A binder for this site has to satisfy two kinds of surface at once. The target offers a broad greasy patch of leucine, isoleucine, valine and aromatic side chains, and it is fringed with acidic residues, a few basic ones and exposed backbone. Grease alone would leave the polar rim unanswered, and charge alone would waste the patch.

The target is a SKP1-like protein from Pentapetalae. SKP1 proteins are best known for linking F-box proteins to cullin-based ubiquitin ligases. The binder is a 94-residue minibinder made of four helices. All the structures and binding outcomes described here were computed; none was measured in a laboratory.

Target sequence: MSSPTKILLKSSDGEVFEVDEAVALESQTIKHLIEDDCAGSNIPLPNVTSKILAKVIEYSKRHVEASSKTEDKAAEDELKVFDAEFVKVDQGTLFDLILAANYLNIKSLLDLTCQTVADMIKGKTPEEIRKTFNIKNDFTPEEEEEVRRENAWAFE

Starting binder sequence: QRRLRLLRRLLRSGGNSNEIYEEILLDQFDTFIDSLFEKLLGDAEDEEEFEDNFEPIEAFLEGFFPGNSPLRKEYRKIFRRKYKEFYRRFRRRQ

This is the structural model for those sequences.
Amino acid sequence: MSSPTKILLKSSDGEVFEVDEAVALESQTIKHLIEDDCAGSNIPLPNVTSKILAKVIEYSKRHVEASSKTEDKAAEDELKVFDAEFVKVDQGTLFDLILAANYLNIKSLLDLTCQTVADMIKGKTPEEIRKTFNIKNDFTPEEEEEVRRENAWAFE
Amino acid sequence: QRRLRLLRRLLRSGGNSNEIYEEILLDQFDTFIDSLFEKLLGDAEDEEEFEDNFEPIEAFLEGFFPGNSPLRKEYRKIFRRKYKEFYRRFRRRQ
Repeated sequence: MSSPTKILLKSSDGEVFEVDEAVALESQTIKHLIEDDCAGSNIPLPNVTSKILAKVIEYSKRHVEASSKTEDKAAEDELKVFDAEFVKVDQGTLFDLILAANYLNIKSLLDLTCQTVADMIKGKTPEEIRKTFNIKNDFTPEEEEEVRRENAWAFE
Repeated sequence: QRRLRLLRRLLRSGGNSNEIYEEILLDQFDTFIDSLFEKLLGDAEDEEEFEDNFEPIEAFLEGFFPGNSPLRKEYRKIFRRKYKEFYRRFRRRQ
């Protein structure tokens, strides 16, 4: 039997990551590139930094490992704990993970991260959101007026 | 799929086309907003619930598009278009 095929991924800041093909195939985007024989020397990921790509690879490796343990309740519970801890990150990292999961079409990661955002913001006021995420409103008065006009449902 | 076509074009260009990269970023935002709107607005039962669920989404997005981002205006256009799309869908259900 041959050695596991390796796929080379290049982050936006130039770092190259070597991963097993099984891990790379968690991404439907990469899967289609491999199927089209476009995974030559490396696959550049211009919107994914090395920090974020490392986290995506960590996620994908763990989920590949878990897929081999069907009907193992303890392994299933451990994966749920992993996922919950995986998204305990700062807001900027969470947003970057959403973008990466979307670009790479890793559906389970996209759903995990998007649900995390939805849970964080549901039922909160705009002021609570700004406090929670340390958001500074840097719109000028003119920009705020423009936004109000654009969002005015009576004129749309 | 549009994202795959953009990625293939970027690979052929060697990763050096800012125009293609910007299209990828805007496509990613469009898709993200769809997902978020579905989770928070898709099941709203009346107009008050729809508006109450919408306000925090708008505030959240203010934090992820700094005022000096060159794409901030484009992101806001996508956001407005999606709001109208979901609001029309909501109205048809009423």

In the starting model, binder helix 1 lay near target T29, H32 and L33, helix 2 ran past I98, C114 and A118, helix 3 covered P126, I129 and F133, and helix 4 faced the acidic E150 and D138. Each variant below was compared with the baseline, the best design so far.

### F32I, E51L, P56N and K84R

This variant was more likely to bind than the starting design, by the model, and its four mutations became the new baseline. Binder I32 kept the contact with target I98 and added N102. L51 packed against target F155, where E51 had made no steady contact. N56 kept I129, added I121, and its side chain hydrogen-bonded to the backbone of target I121 and K124. R84 reached W153. A plausible reason is that the new side chains matched both greasy and polar parts of the site, though the four cannot be ranked separately.

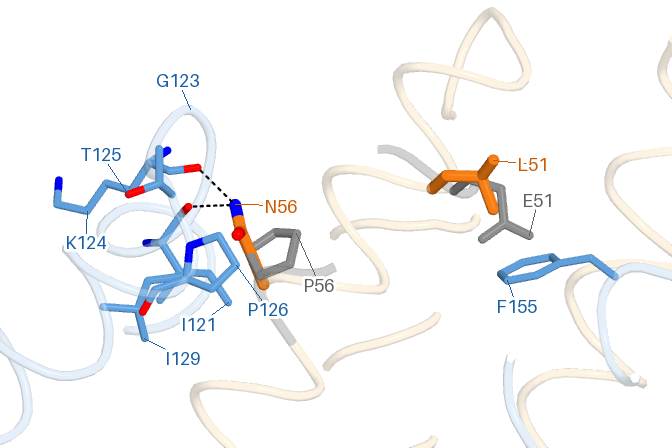
Binder mutations P56N and E51L, with old side chains in gray, new ones in orange and target residues I121, G123, K124, T125, P126, I129 and F155 in blue. Here and below, any dashes link polar atoms that lie close in one sampled model; the text counts only contacts that most of the models share.

### L7P, D34E, S35R and F60A

The model ranked this variant lower, so the baseline stayed. P7 lost the packing that L7 had made on target L33 and kept only a faint touch on Y103. R35 added L110 to the existing C114 contact, while residue 34 met nothing steady before or after. A60 gave up target F95 and V117, keeping F133 and gaining I121. Lost greasy contact probably contributed, but the mutations came as a group.

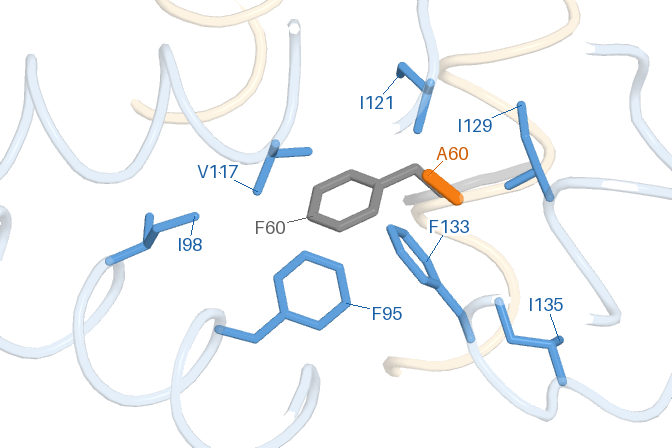
Binder mutation F60A near target residues F95, I98, V117, I121, I129, F133 and I135.

### L51F

This single mutation was predicted to be harmless, with no clear gain, and L51 remained in the baseline. Both side chains packed on target F155. The likely reason is that both are large and greasy enough for this spot.

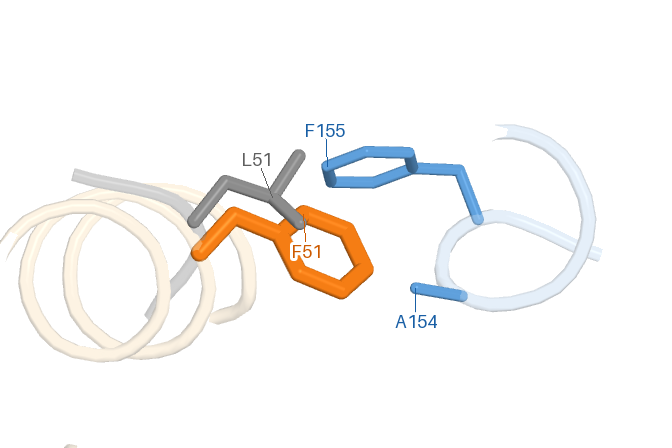
Binder mutation L51F beside target residues A154 and F155.

### L10Y, Y21W, I32R and F60V

This variant was far less likely to bind, by the model, and the baseline was unchanged. In it, L10 had packed on target P46, I32 on I98 and N102, and F60 on F95, V117 and F133; Y21 had no steady contact. The model could not place the variant reliably against the target, so its new contacts can't be read. Putting a charged arginine where isoleucine met target I98 is one suspect, but nothing here isolates it.

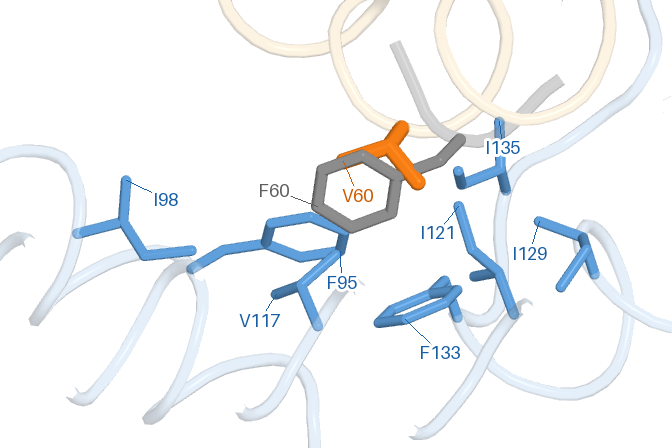
Binder mutation F60V near target residues F95, I98, V117, I121, I129, F133 and I135.

### L7Q, K39L, I57M and E62D

Together these mutations left the ranking about level, and none was carried forward. The side chain of Q7 hydrogen-bonded to target T29 and to the backbone of Y103, but lost L33. L39 kept its packing on target C114, Q115 and A118 while losing K39's salt bridge to D111 and hydrogen bond to Q115. D62 exchanged a salt bridge with target R130 for packing on F139, and residue 57 barely met I121 either way. Gains and losses may have offset one another.

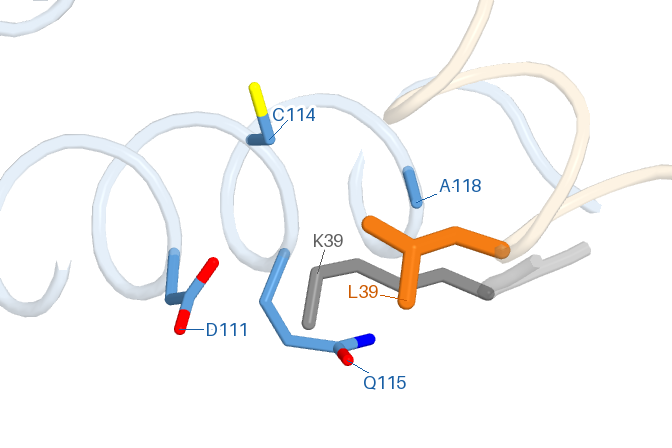
Binder mutation K39L beside target residues D111, C114, Q115 and A118.

### N56W

On its own, this mutation was predicted to be very harmful, so N56 stayed. W56 still packed on target I121 and I129, but the side-chain hydrogen bonds to the backbone of I121 and K124 were gone. Nearby, binder K39 lost its salt bridge to target D111. The likely reason is that a bulky, mostly greasy ring could not replace asparagine's polar contacts.

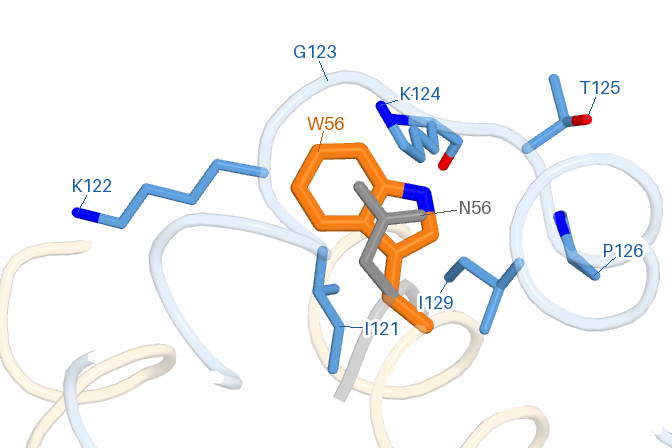
Binder mutation N56W near target residues I121, K122, G123, K124, T125, P126 and I129.

### L40F

This variant ranked far lower, and L40 was kept. F40 still packed on target A118 and I121 but lost K122. Binder K39 also lost its salt bridge to D111, its hydrogen bond to Q115 and its packing on A118. The larger, stiffer ring probably fit less well than leucine and disturbed its neighbor.

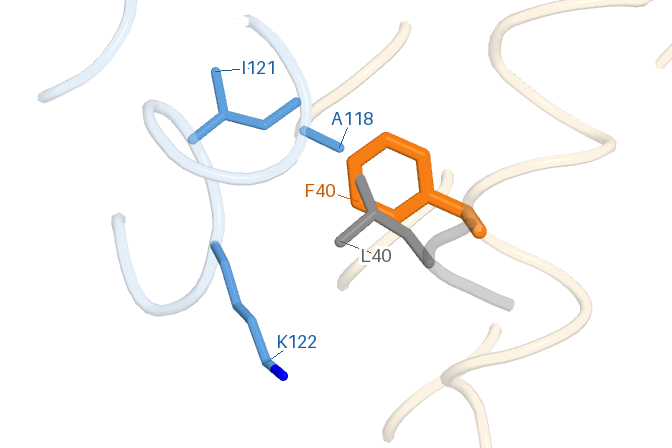
Binder mutation L40F beside target residues A118, I121 and K122.

### F60A

Tested alone, this mutation made the design less likely to bind, by the model, so the baseline held on to F60. A60 lost target F95 and V117, kept F133 and picked up I121. Elsewhere, binder R72 lost its salt bridge to target D138, and the backbone hydrogen bonds from Q28 to N102 and G67 to D138 disappeared. The simplest inference is that alanine is too small to cover what phenylalanine had covered.

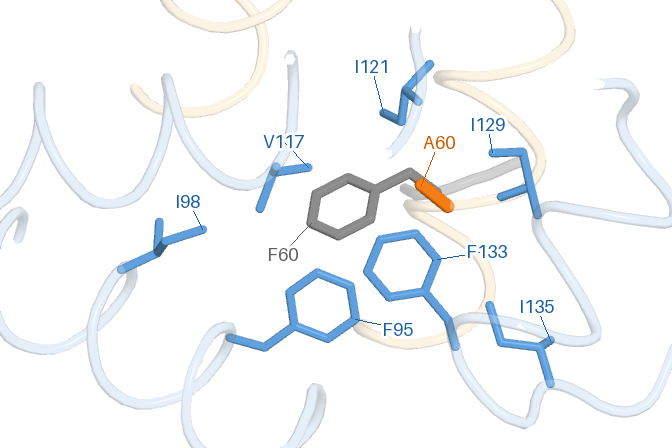
Binder mutation F60A near target residues F95, I98, V117, I121, I129, F133 and I135.

### L7V

This mutation was predicted to be helpful, and V7 joined the baseline. It kept the packing on target L33 and Y103 and added T29, while binder L11 gained P46. Valine's smaller greasy side chain may simply suit this spot better, though the change in contacts is modest.

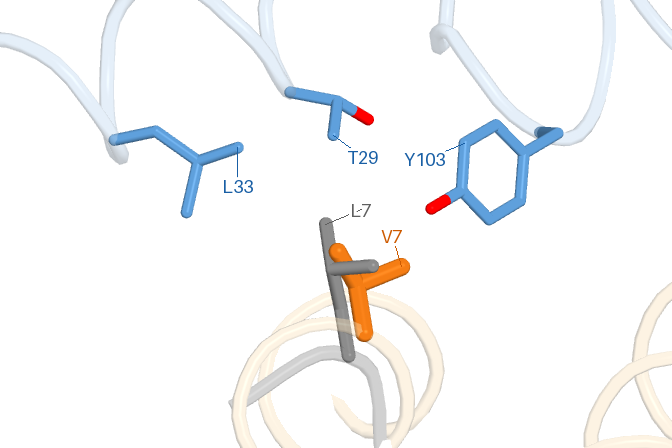
Binder mutation L7V beside target residues T29, L33 and Y103.

### N56R

Against the new baseline, this variant ranked about the same, so N56 was retained. The side chain of R56 kept a hydrogen bond to the backbone of target K124 but lost the one to I121. It still packed on I121 and I129 and added G123, while binder R84 lost W153. Arginine probably got by because it is polar enough to keep part of asparagine's bonding.

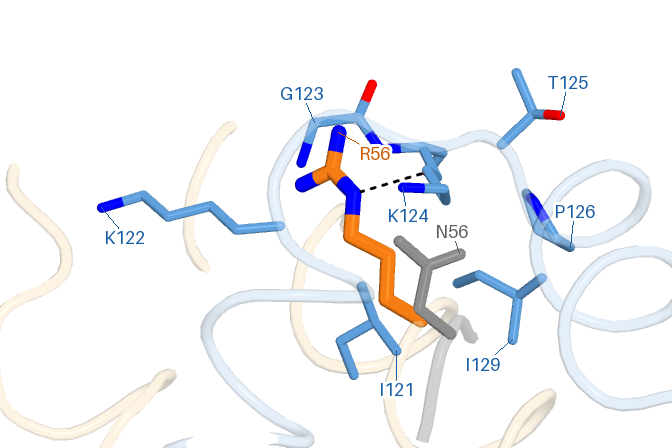
Binder mutation N56R near target residues I121, K122, G123, K124, T125, P126 and I129.

### R8L, N56W, G67P and E74P

This combination was far less likely to bind, by the model, and was dropped. L8 traded a salt bridge with target D36 for packing on L33 and C38. W56 again packed on I121 and I129 without the hydrogen bonds to target backbone. P67 packed on F139 but lost G67's backbone hydrogen bond to D138, and residue 74 had no steady contact in either design. The loss of polar contacts is a reasonable suspect, with no way to divide the blame.

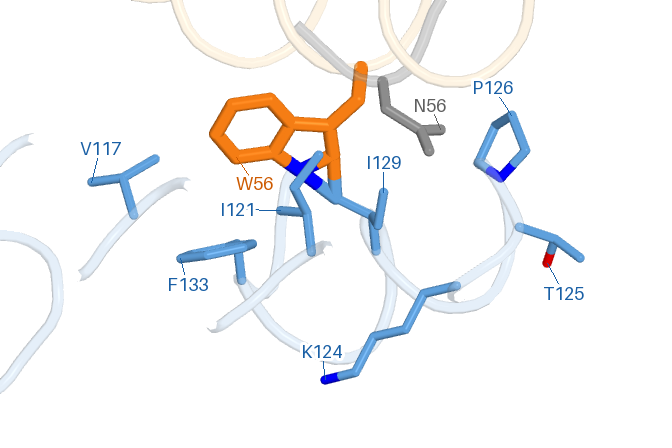
Binder mutation N56W near target residues V117, I121, K124, T125, P126, I129 and F133.

### L4D, V7E, L51V and E55A

The group was predicted to be harmful, and the baseline stood. D4 lost L4's packing on target H32. E7 lost T29 and L33 and only grazed Y103, and V51 hardly reached F155. Residue 55 barely met P126 before or after. Replacing two greasy side chains with acids probably weakened the helix 1 contacts, but the other mutations may have added to the loss.

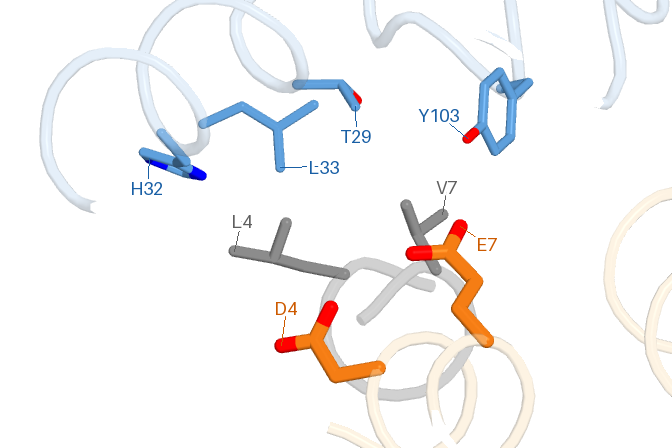
Binder mutations V7E and L4D near target residues T29, H32, L33 and Y103.

### L10Y, I32Q, N56R and F60V

This variant ranked far lower, leaving the baseline as it was. Y10 still packed on target P46 and Q32 on I98. R56 kept its side-chain bond to the backbone of K124 but lost I121, and V60 exchanged F133 for I121 while keeping F95 and V117. Binder L11, S35 and L36 each lost a target contact too. The direct contacts changed too little to explain so large a drop.

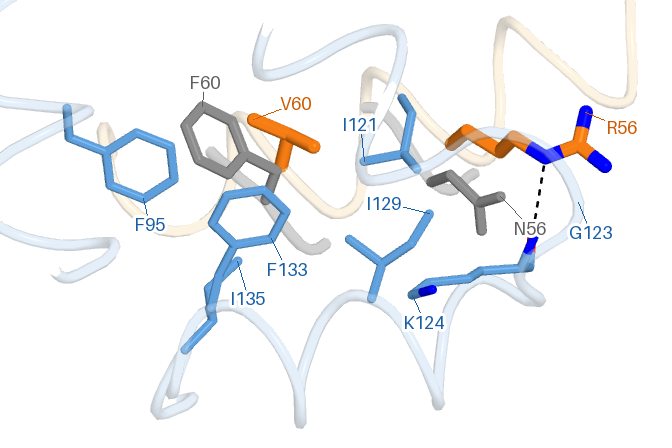
Binder mutations F60V and N56R near target residues F95, I121, G123, K124, I129, F133 and I135.

### R72I

This mutation was predicted to be harmless, but it brought no clear gain and R72 stayed. I72 lost salt bridges to target D138 and E143 and the packing on F139, and binder G67 lost its backbone hydrogen bond to D138. Binder E49 gained a salt bridge to K122. The contacts alone would have suggested a loss; perhaps those salt bridges count for little in the model.

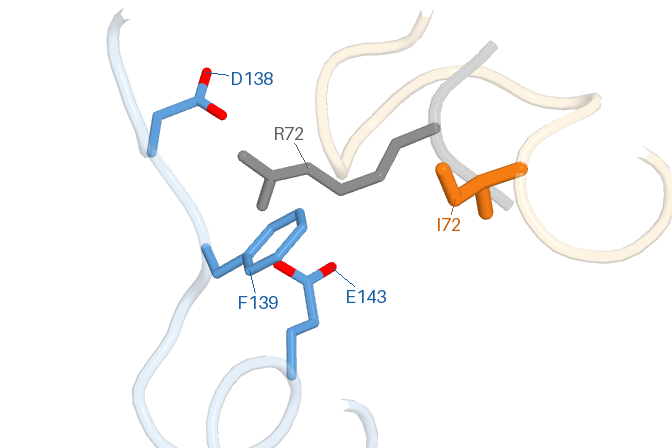
Binder mutation R72I beside target residues D138, F139 and E143.

### R3K, L40M, F60A and E62R

Taken together, these mutations ranked level with the baseline and were not adopted. The side chain of K3 still bonded to the backbone of target N102. M40 kept A118 and I121 but lost K122. A60 again lost F95 and V117, and R62 swapped a salt bridge with R130 for one with E144. F60A had been harmful alone, so another mutation here may have offset it, but the contacts don't show which.

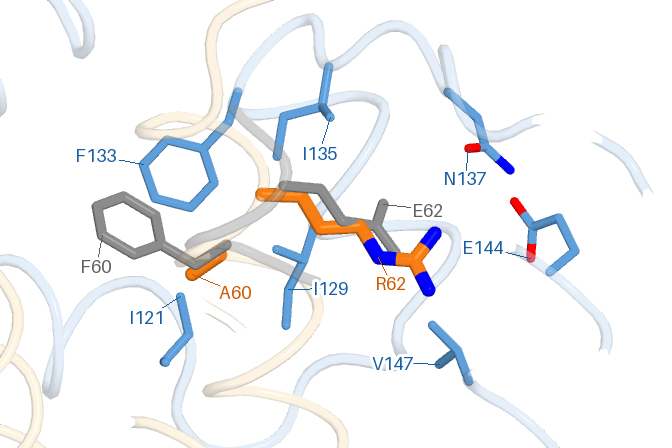
Binder mutations F60A and E62R near target residues I121, I129, F133, I135, N137, E144 and V147.

### L10Y, N53F, F54L and G67P

This variant was less likely to bind, by the model, and the baseline was kept. Y10 added target N47 and Y103 to P46, and F53 packed on K122, where N53 had barely reached. Against that, L54 lost N151 and P67 lost the backbone hydrogen bond to D138. The added aromatic contacts evidently did not pay for the losses, though which loss mattered is unclear.

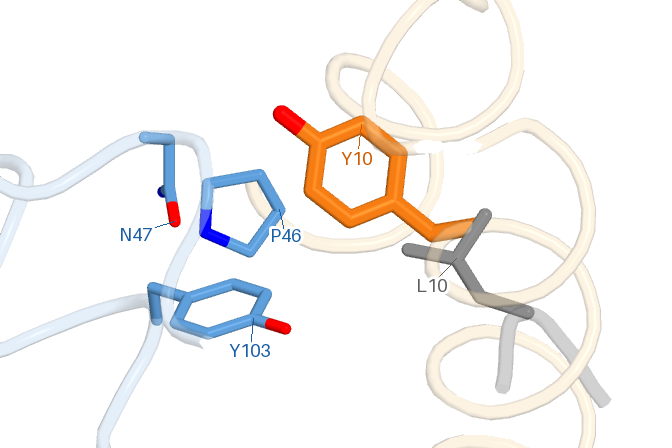
Binder mutation L10Y beside target residues P46, N47 and Y103.

### L40W, E58T, R80N and R84H

The model ranked this variant far lower, and L40 again remained. W40 kept target A118 and I121 but lost K122. T58 lost E58's hydrogen bond to N151, N80 exchanged packing on E150 and W153 for a hydrogen bond to E150, and H84 still packed on W153. Binder N56 also lost its contacts with I121. Tryptophan's bulk is a likely contributor, not a proven one.

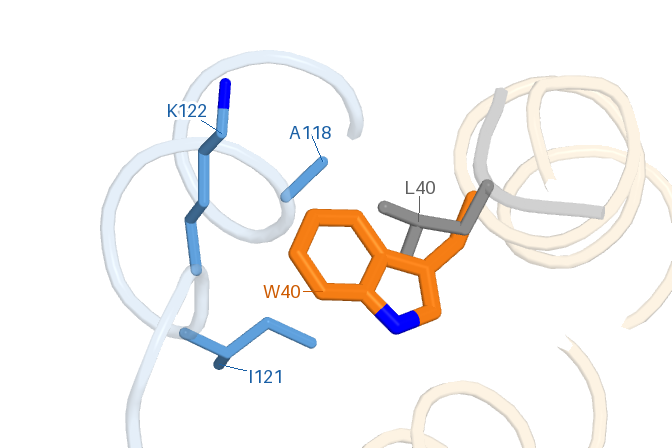
Binder mutation L40W beside target residues A118, I121 and K122.

### A59V

This mutation was predicted to be harmless, without a clear benefit, so A59 stayed. V59 kept target P126 and I129 and added R130. Both side chains are small and greasy, which probably explains the tolerance.

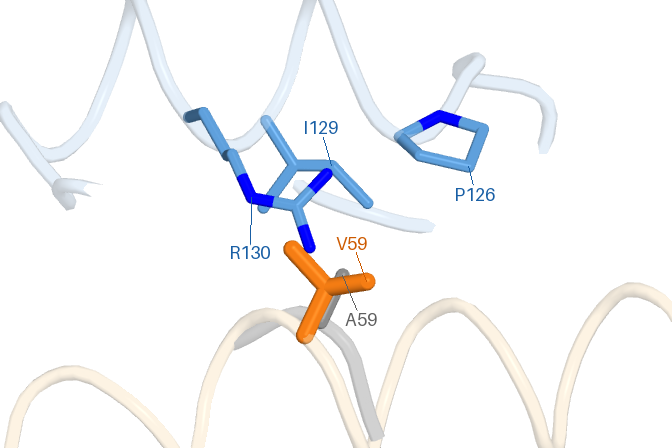
Binder mutation A59V beside target residues P126, I129 and R130.

### The best design

The best design was the baseline carrying F32I, E51L, P56N, K84R and L7V. By the model, it was far more likely to bind than the starting design.

Final binder sequence: QRRLRLVRRLLRSGGNSNEIYEEILLDQFDTIIDSLFEKLLGDAEDEEEFLDNFENIEAFLEGFFPGNSPLRKEYRKIFRRKYREFYRRFRRRQ

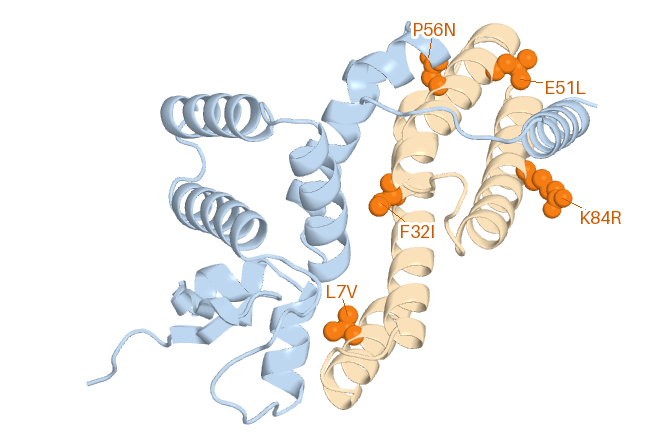
The whole final complex, with the target in pale blue, the binder in pale orange and the side chains that differ from the start shown as orange spheres.

### What this target wants from a binder

The predictions favor a greasy core with a few well-placed polar contacts. Binder position 60 is best served by a large aromatic: phenylalanine spans target F95, V117 and F133, and alanine alone was harmful, although one combination absorbed that change. Position 40 favors leucine against A118, I121 and K122. Phenylalanine was very harmful there, tryptophan appeared only in a failing group, and methionine passed in a neutral one.

Position 56 wants a side chain that can hydrogen-bond to the target backbone around I121 and K124. Asparagine did this, arginine was tolerated alone, and tryptophan is the one to avoid. Position 7 favors a compact greasy residue, valine, against T29, L33 and Y103; proline and glutamate there appeared only in losing groups. Position 51 accepts leucine or phenylalanine against F155.

Some positions are forgiving. Position 59 takes alanine or valine, and R72 could be replaced despite its salt bridges, so a charge pair in the model is no guarantee of a benefit. More cautiously, polar or charged residues at position 32, tyrosine at 10 and proline at 67 appeared only in variants that ranked lower, always with other mutations, so they are risks rather than settled faults.